User: An arginine juts from a helix of my target, an ArsR family transcriptional regulator, and lies against phenylalanines of a 66-residue minibinder.

Target: MHVTTTPPAQPDPPRPAHPAEGDPQQVLQAASDLLRALASPVRVGIVRALADGGKYVHELVAALGVSQPLVSQHLRVLRTSRIVTARRQARETQYTLTDDHVAHIVLDAIRHAQE

Starting binder: PFYDDFYADIYYDDRDQLREFLPIWRARRGLPPPPDPDALDADFERVMEEDPPAFFDAYFAAYEDQ

Here is the predicted structure of the unmutated complex.
């Protein structure tokens, strides 16, 4: 009587769900996506205007001196990239930065450009 | 669902600009201007049922680099 059995391989524990800590290439990709989303003078200006607190779209228009459709188009990019968060207040939308670190990145870039 | 939320937000934020753009967009499609220039809600509901991306892409392009 000849019996050949192999016990099943134990599965490895699942990978962490948080990609930034377990995969250096994903961290670099996320940083690259952030910089790509900031690669516009209008979007740099929006982030700068939000650095000291949330603003309504009309306040961003006034601060940047460009048309409202242009501001709204760039807010779509920043919102999709999760750089800003939108909150509707009645019939207006207030935007805030999701993370203060993005403000520091933009302000440092502006300071460097003024050197 | 994400761009649906964005379209709802921009409808309210950009409402004055959308009222000005709606006749332009309708003219580009061979349609008469809206009978009431302040009746954005009714025409906007029709836009949202037909092709919201086409409408808003045209809207942004009309003001691009103005």

How do they meet?

Advisor: That arginine is Arg76. The binder's first helix runs past it to the target's Arg79, Arg88 and Thr93, while its second helix covers the target's Pro69. Every structure and outcome here is computed, and none is measured in an experiment. Each step mutates the incumbent, the best binder so far; mutated residues are the binder's, and their partners are the target's.

User: What does F2Y+R28Q do?

Advisor: Neither Phe2, in the opening loop, nor Arg28, in the first helix, keeps contact with the target. Predicted binding is essentially unchanged, so the starting design stays. The replacements make no lasting contact either.

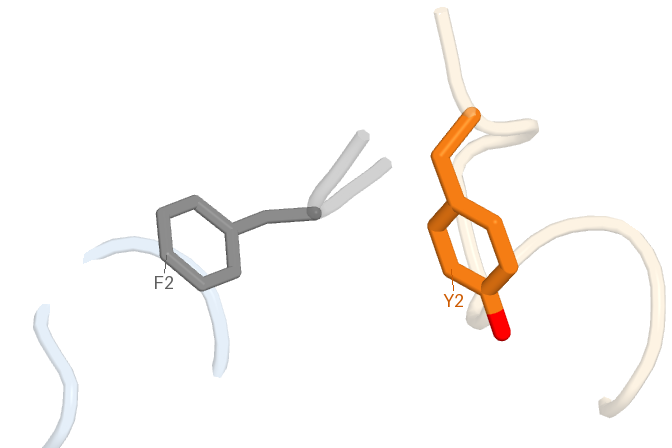
F2Y, with no target residue near enough to draw; close-ups show old side chains in gray, new ones in orange and target residues in blue. Only one of the repeated predictions is pictured each time, with dashes for its possible hydrogen bonds; a bond that most other predictions lack is treated as absent in the text.

User: And D5E+F6V+F60V+Y63L?

Advisor: Asp5 grazes Arg79, Phe6 rests on Arg76 and Arg79, Phe60 lies against Ser72, Gln73 and Arg76, and Tyr63 covers Pro69. The variant is far less likely to bind, by the model, and is dropped. It cannot be placed reliably, perhaps because so much aromatic surface disappears at once.

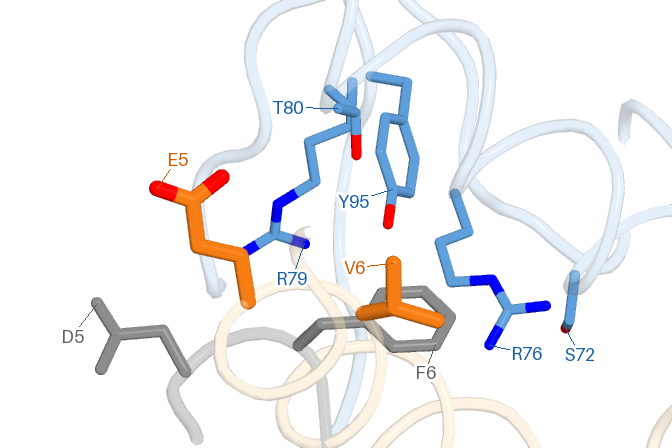
D5E and F6V on the earlier pose, near the target's Arg76 and Arg79.

User: What about A8E alone?

Advisor: Ala8, in the first helix, hydrogen-bonds to Arg88 through its backbone. The mutation is predicted to improve binding and is kept. Glu8 leans on Arg88 and forms a salt bridge with it, so charge pairing probably explains the gain.

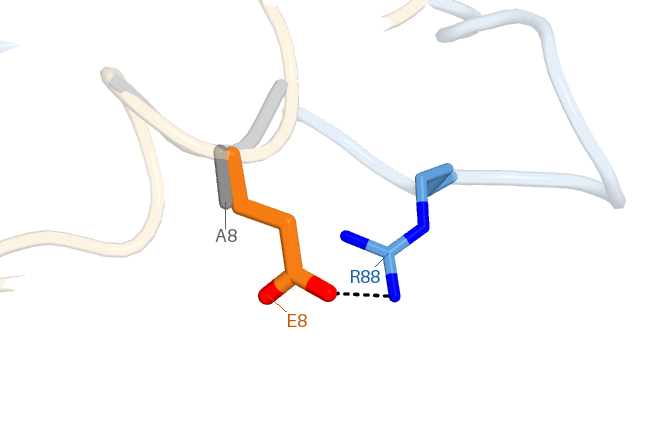
A8E beside the target's Arg88.

User: Next is F6E+D9Q+E64A.

Advisor: Phe6 still rests on Arg76 and Arg79. Asp9 forms salt bridges with Arg79 and Arg88 and touches Thr93, while Glu64, in the tail, is free. This scores above the incumbent and replaces it. Glu6 lies along Arg76, its backbone bonding to Arg79; Gln9 touches Arg79 and hydrogen-bonds to Arg88 and Thr93; Ala64 brushes Leu70. Asp13 gains a bond to Tyr95, though Glu8 lets go of Arg88. The new polar network may help, but no single mutation can take the credit.

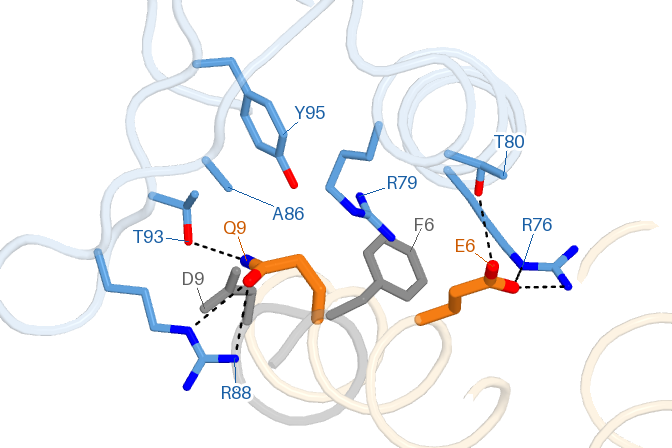
D9Q and F6E among the target's Arg76, Arg79, Arg88 and Thr93.

User: How does Q17M+Y63L fare?

Advisor: Gln17 hydrogen-bonds to Gln68 and touches Pro69. Tyr63 covers Pro69, with a backbone bond to Ser67. The result is a much poorer predicted binder, with no dependable pose, and is discarded. Losing the amide, the ring or both could be responsible.

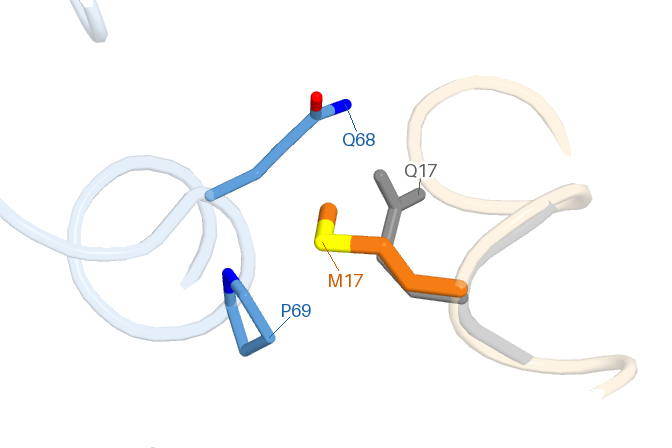
Q17M on the earlier pose, by the target's Gln68 and Pro69.

User: Then F2Y+Y3S+E20D+P34L?

Advisor: Glu20 sits in the first helix and the others in loops, none steadily touching the target. Binding is predicted to improve, making this the incumbent. Tyr2 now hydrogen-bonds to Gln73 and rests on Arg76, and Asp5 gains a salt bridge with Arg79. The other new residues stay clear. Tyr2 may contribute, but it made no contact in the first step, so its surroundings seem to matter.

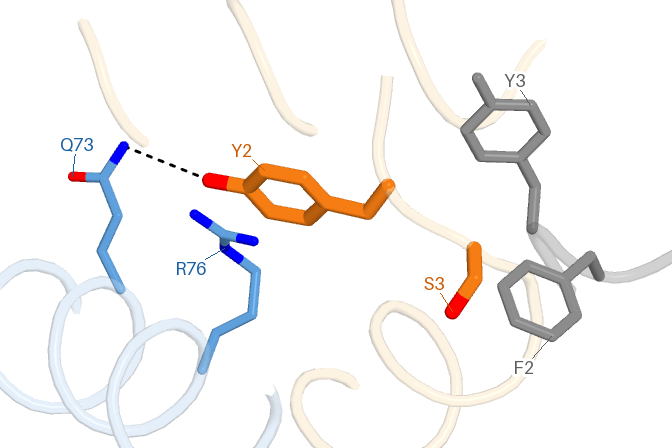
F2Y and Y3S near the target's Gln73 and Arg76.

User: What happens with I10L+D16S?

Advisor: Both are in the first helix, where Ile10 touches Arg76 and Asp16 has no partner. The pair scores below the incumbent and is not kept. Leu10 meets Ser72 instead, and Asp14 sits less snugly against Gln68. Leucine's shape may fit less well, though Ser16, still without a partner, also removes negative charge.

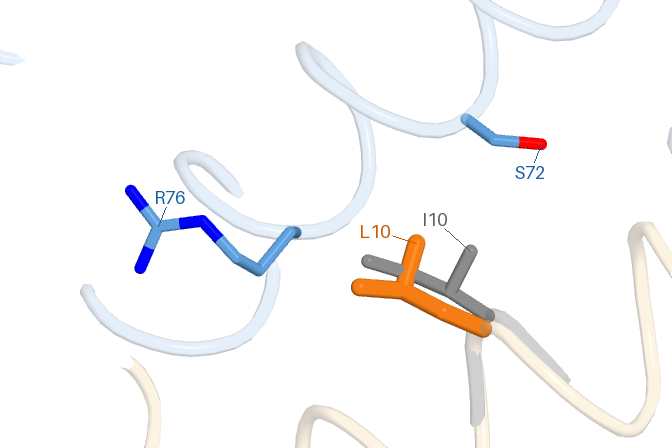
I10L by the target's Ser72 and Arg76.

User: And Y59H+F60W?

Advisor: These second-helix rings both meet Pro69, and Phe60 also reaches Gln73. By the model, the variant is much less likely to bind, and it is set aside. No trustworthy pose emerges. Histidine is smaller and more polar, tryptophan bulkier, and either might spoil the fit around the proline.

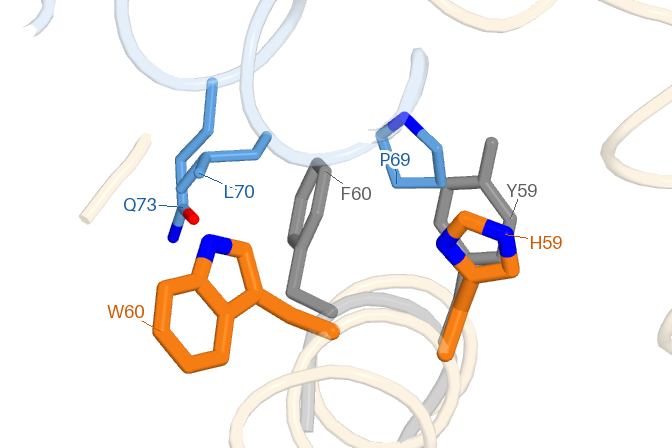
F60W and Y59H on the earlier pose, near the target's Pro69 and Gln73.

User: What of D43E?

Advisor: Asp43, in the second helix, has no target partner. The variant scores about level with the incumbent, which stays. Glu43 keeps the charge and likewise touches nothing on the target.

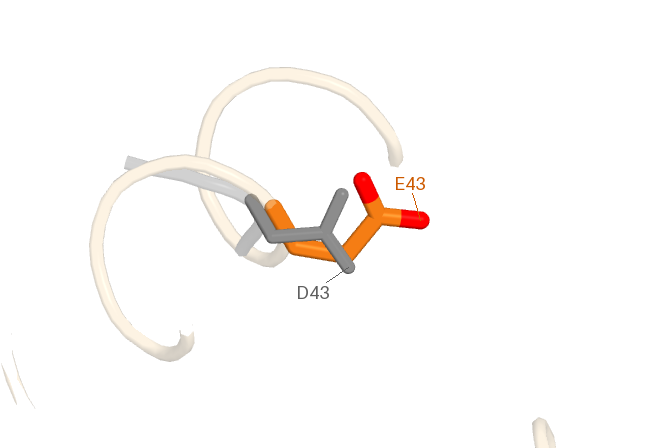
D43E, with no target residue close enough to draw.

User: How about D5E+D14R+R15V+Y59W?

Advisor: Asp5 pairs with Arg79, Asp14 hydrogen-bonds to Gln68 and Ser72, Arg15 skims Arg91, and Tyr59 meets Pro69. Together the mutations are predicted to impair binding severely, and are rejected. The model finds no convincing placement. Arg14 is a plausible culprit, swapping a short hydrogen-bond acceptor for a long cation, but it is not tested alone.

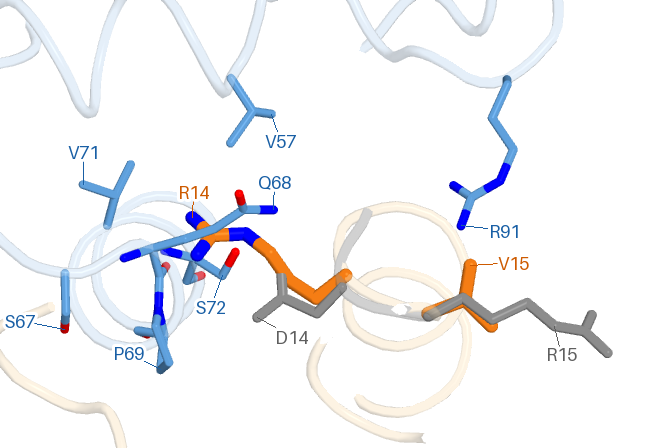
D14R and R15V on the earlier pose, near the target's Gln68, Ser72 and Arg91.

User: Now P52K+D57E?

Advisor: Pro52 and Asp57 belong to the binder's second helix and make no steady target contact. This is a better predicted binder and becomes the incumbent. Lys52 and Glu57 make none either, so contacts do not explain the gain. A steadier helix is one possibility.

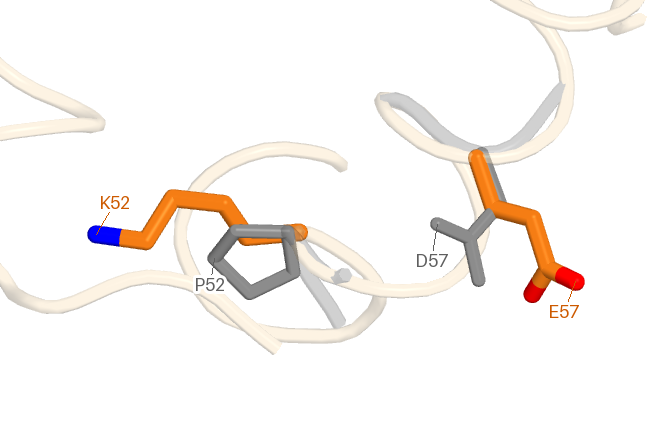
P52K and D57E, with no target residue within drawing range.

User: What does D13H do?

Advisor: Asp13, in the first helix, touches Val57, hydrogen-bonds to Thr93 and Tyr95, and bonds to Gln68 through its backbone. The variant scores far below the incumbent and is dropped. Its pose is uncertain. Probably a bulkier, largely neutral ring cannot replace a compact carboxylate between those hydroxyls.

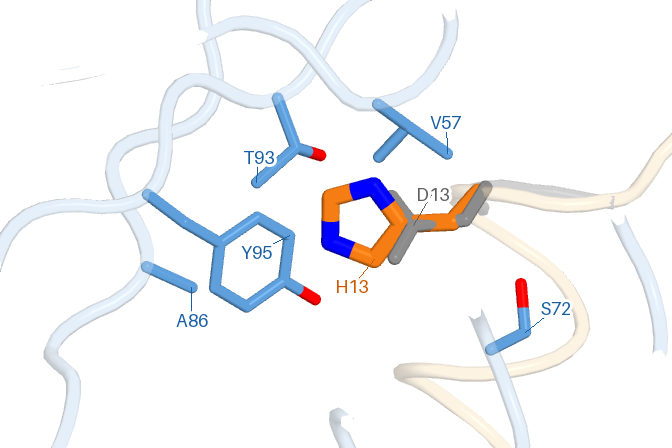
D13H on the earlier pose, among the target's Val57, Thr93 and Tyr95.

User: And Y63M?

Advisor: Tyr63 lies against Pro69. The swap makes binding less likely, by the model, so tyrosine stays. Met63 still touches Pro69, but Tyr12 loses its hold on Arg91 and Glu92, while Arg15 bonds to Arg91's backbone. A flat ring may seat the proline better than a flexible chain, consistent with the steps containing Y63L.

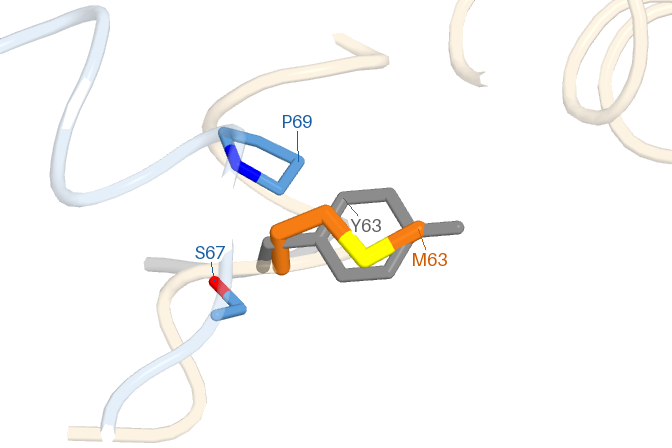
Y63M beside the target's Ser67 and Pro69.

User: What about E6L?

Advisor: Glu6 now lies along Arg76, forms a salt bridge with it and hydrogen-bonds to Thr80. Leucine is predicted to impair binding greatly and is not adopted. It still touches Arg76 but can make neither polar interaction. Tyr2 also slips off Arg76 and Asp5 off Arg79, suggesting that the glutamate steadies this whole end.

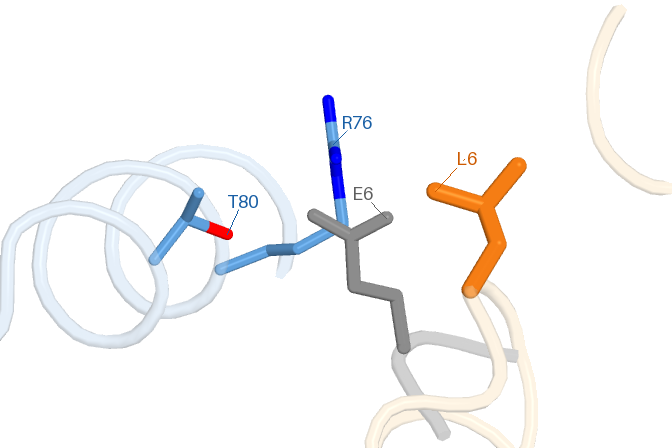
E6L next to the target's Arg76 and Thr80.

User: Next, Q9D+Q17H+K52P?

Advisor: Gln9 touches Arg79 and bonds to Arg88 and Thr93, Gln17 bonds to Gln68, and Lys52 is free. This scores well below the incumbent, by a large margin, and is discarded. Asp9 pairs with Arg79 and bonds to Tyr95, but loses glutamine's hydrogen bonds, and Asp5 loses Arg79. His17 touches Gln68 and Pro69 without bonding, while Pro52 stays clear. The neighboring acids may compete for Arg79, though any of these mutations could contribute.

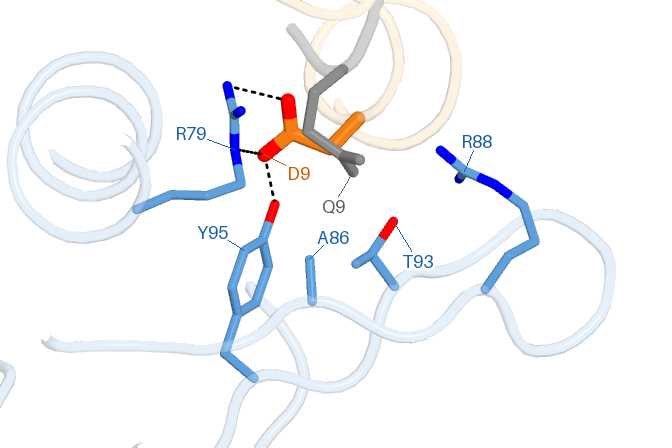
Q9D among the target's Arg79, Arg88, Thr93 and Tyr95.

User: How does Y12R+Q17N+Y63W turn out?

Advisor: Tyr12 lies against Arg88, Arg91 and Glu92 and bonds to Arg91's backbone. Gln17 holds Gln68, and Tyr63 covers Pro69. The variant is a far poorer predicted binder and is left behind. It docks differently: Arg12 has no partner, Asn17 bonds to Arg36 and Ala39, and Trp63 meets Arg36, Ala37 and Val77. Repulsion between Arg12 and the target's arginines may help dislodge it.

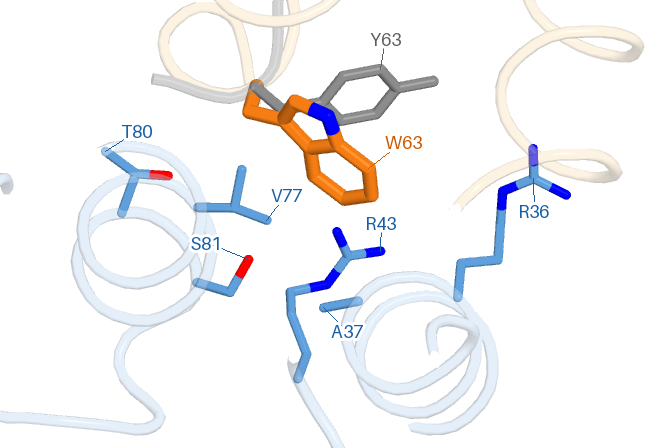
Y63W in the new pose, near the target's Arg36, Ala37 and Val77.

User: And Y2M+E6A+R15E+Q17P?

Advisor: Tyr2 rests on Arg76, Glu6 holds Arg76 and Thr80, Arg15 sits near the like-charged Arg91, and Gln17 bonds to Gln68. The model finds the variant far less likely to bind, so the incumbent stands. No reliable pose remains. Any charge relief from Glu15 is probably outweighed by losing Glu6's carboxylate and putting proline into a helix.

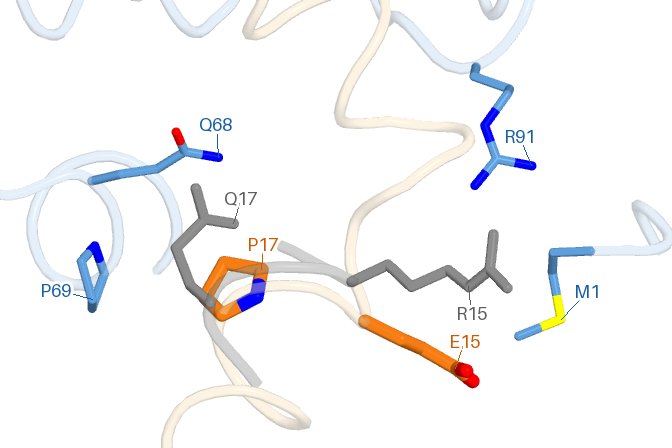
R15E and Q17P on the earlier pose, near the target's Gln68, Pro69 and Arg91.

User: Which design is best overall?

Advisor: The one carrying A8E, F6E+D9Q+E64A, F2Y+Y3S+E20D+P34L and P52K+D57E. It is a far better predicted binder than the start, with a confidently modelled interface.

Final binder: PYSDDEYEQIYYDDRDQLRDFLPIWRARRGLPPLPDPDALDADFERVMEEDKPAFFEAYFAAYADQ

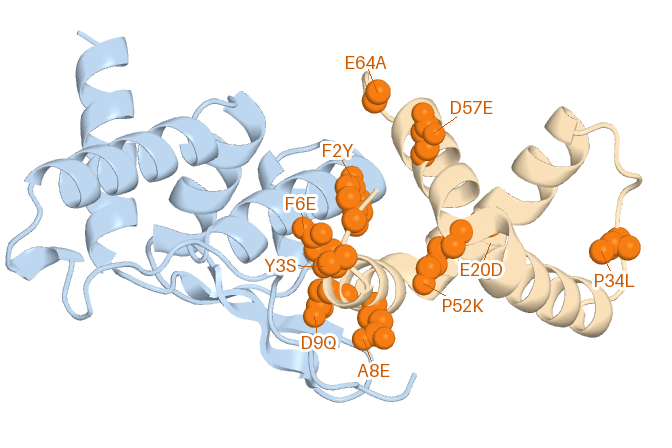
The final complex, with the target pale blue, the binder pale orange and side chains that differ from the start as orange spheres.

User: So what does this target want?

Advisor: The predictions favor acidic and polar side chains along the binder's first helix. Single mutations argue most clearly for Glu6, facing the target's Arg76 and Thr80, and Asp13, facing Thr93 and Tyr95. Glu8 also helps when introduced, though its salt bridge does not last. On the second helix, they favor Tyr63 over the target's Pro69.

Evidence from combined mutations is less certain. It supports keeping the rings of Tyr59 and Phe60 at Pro69, Tyr12 at Arg88 and Arg91, and Tyr2 and Ile10 at Arg76. It also favors Asp5 at Arg79, Gln9's amide at Arg88 and Thr93, and Asp14 and Gln17 as hydrogen-bonding partners for Gln68.

The predictions argue against trading Glu6 for an aliphatic residue, enlarging Asp13 to histidine or replacing the rings around Pro69, and more tentatively against positive charge at binder positions 12 and 14.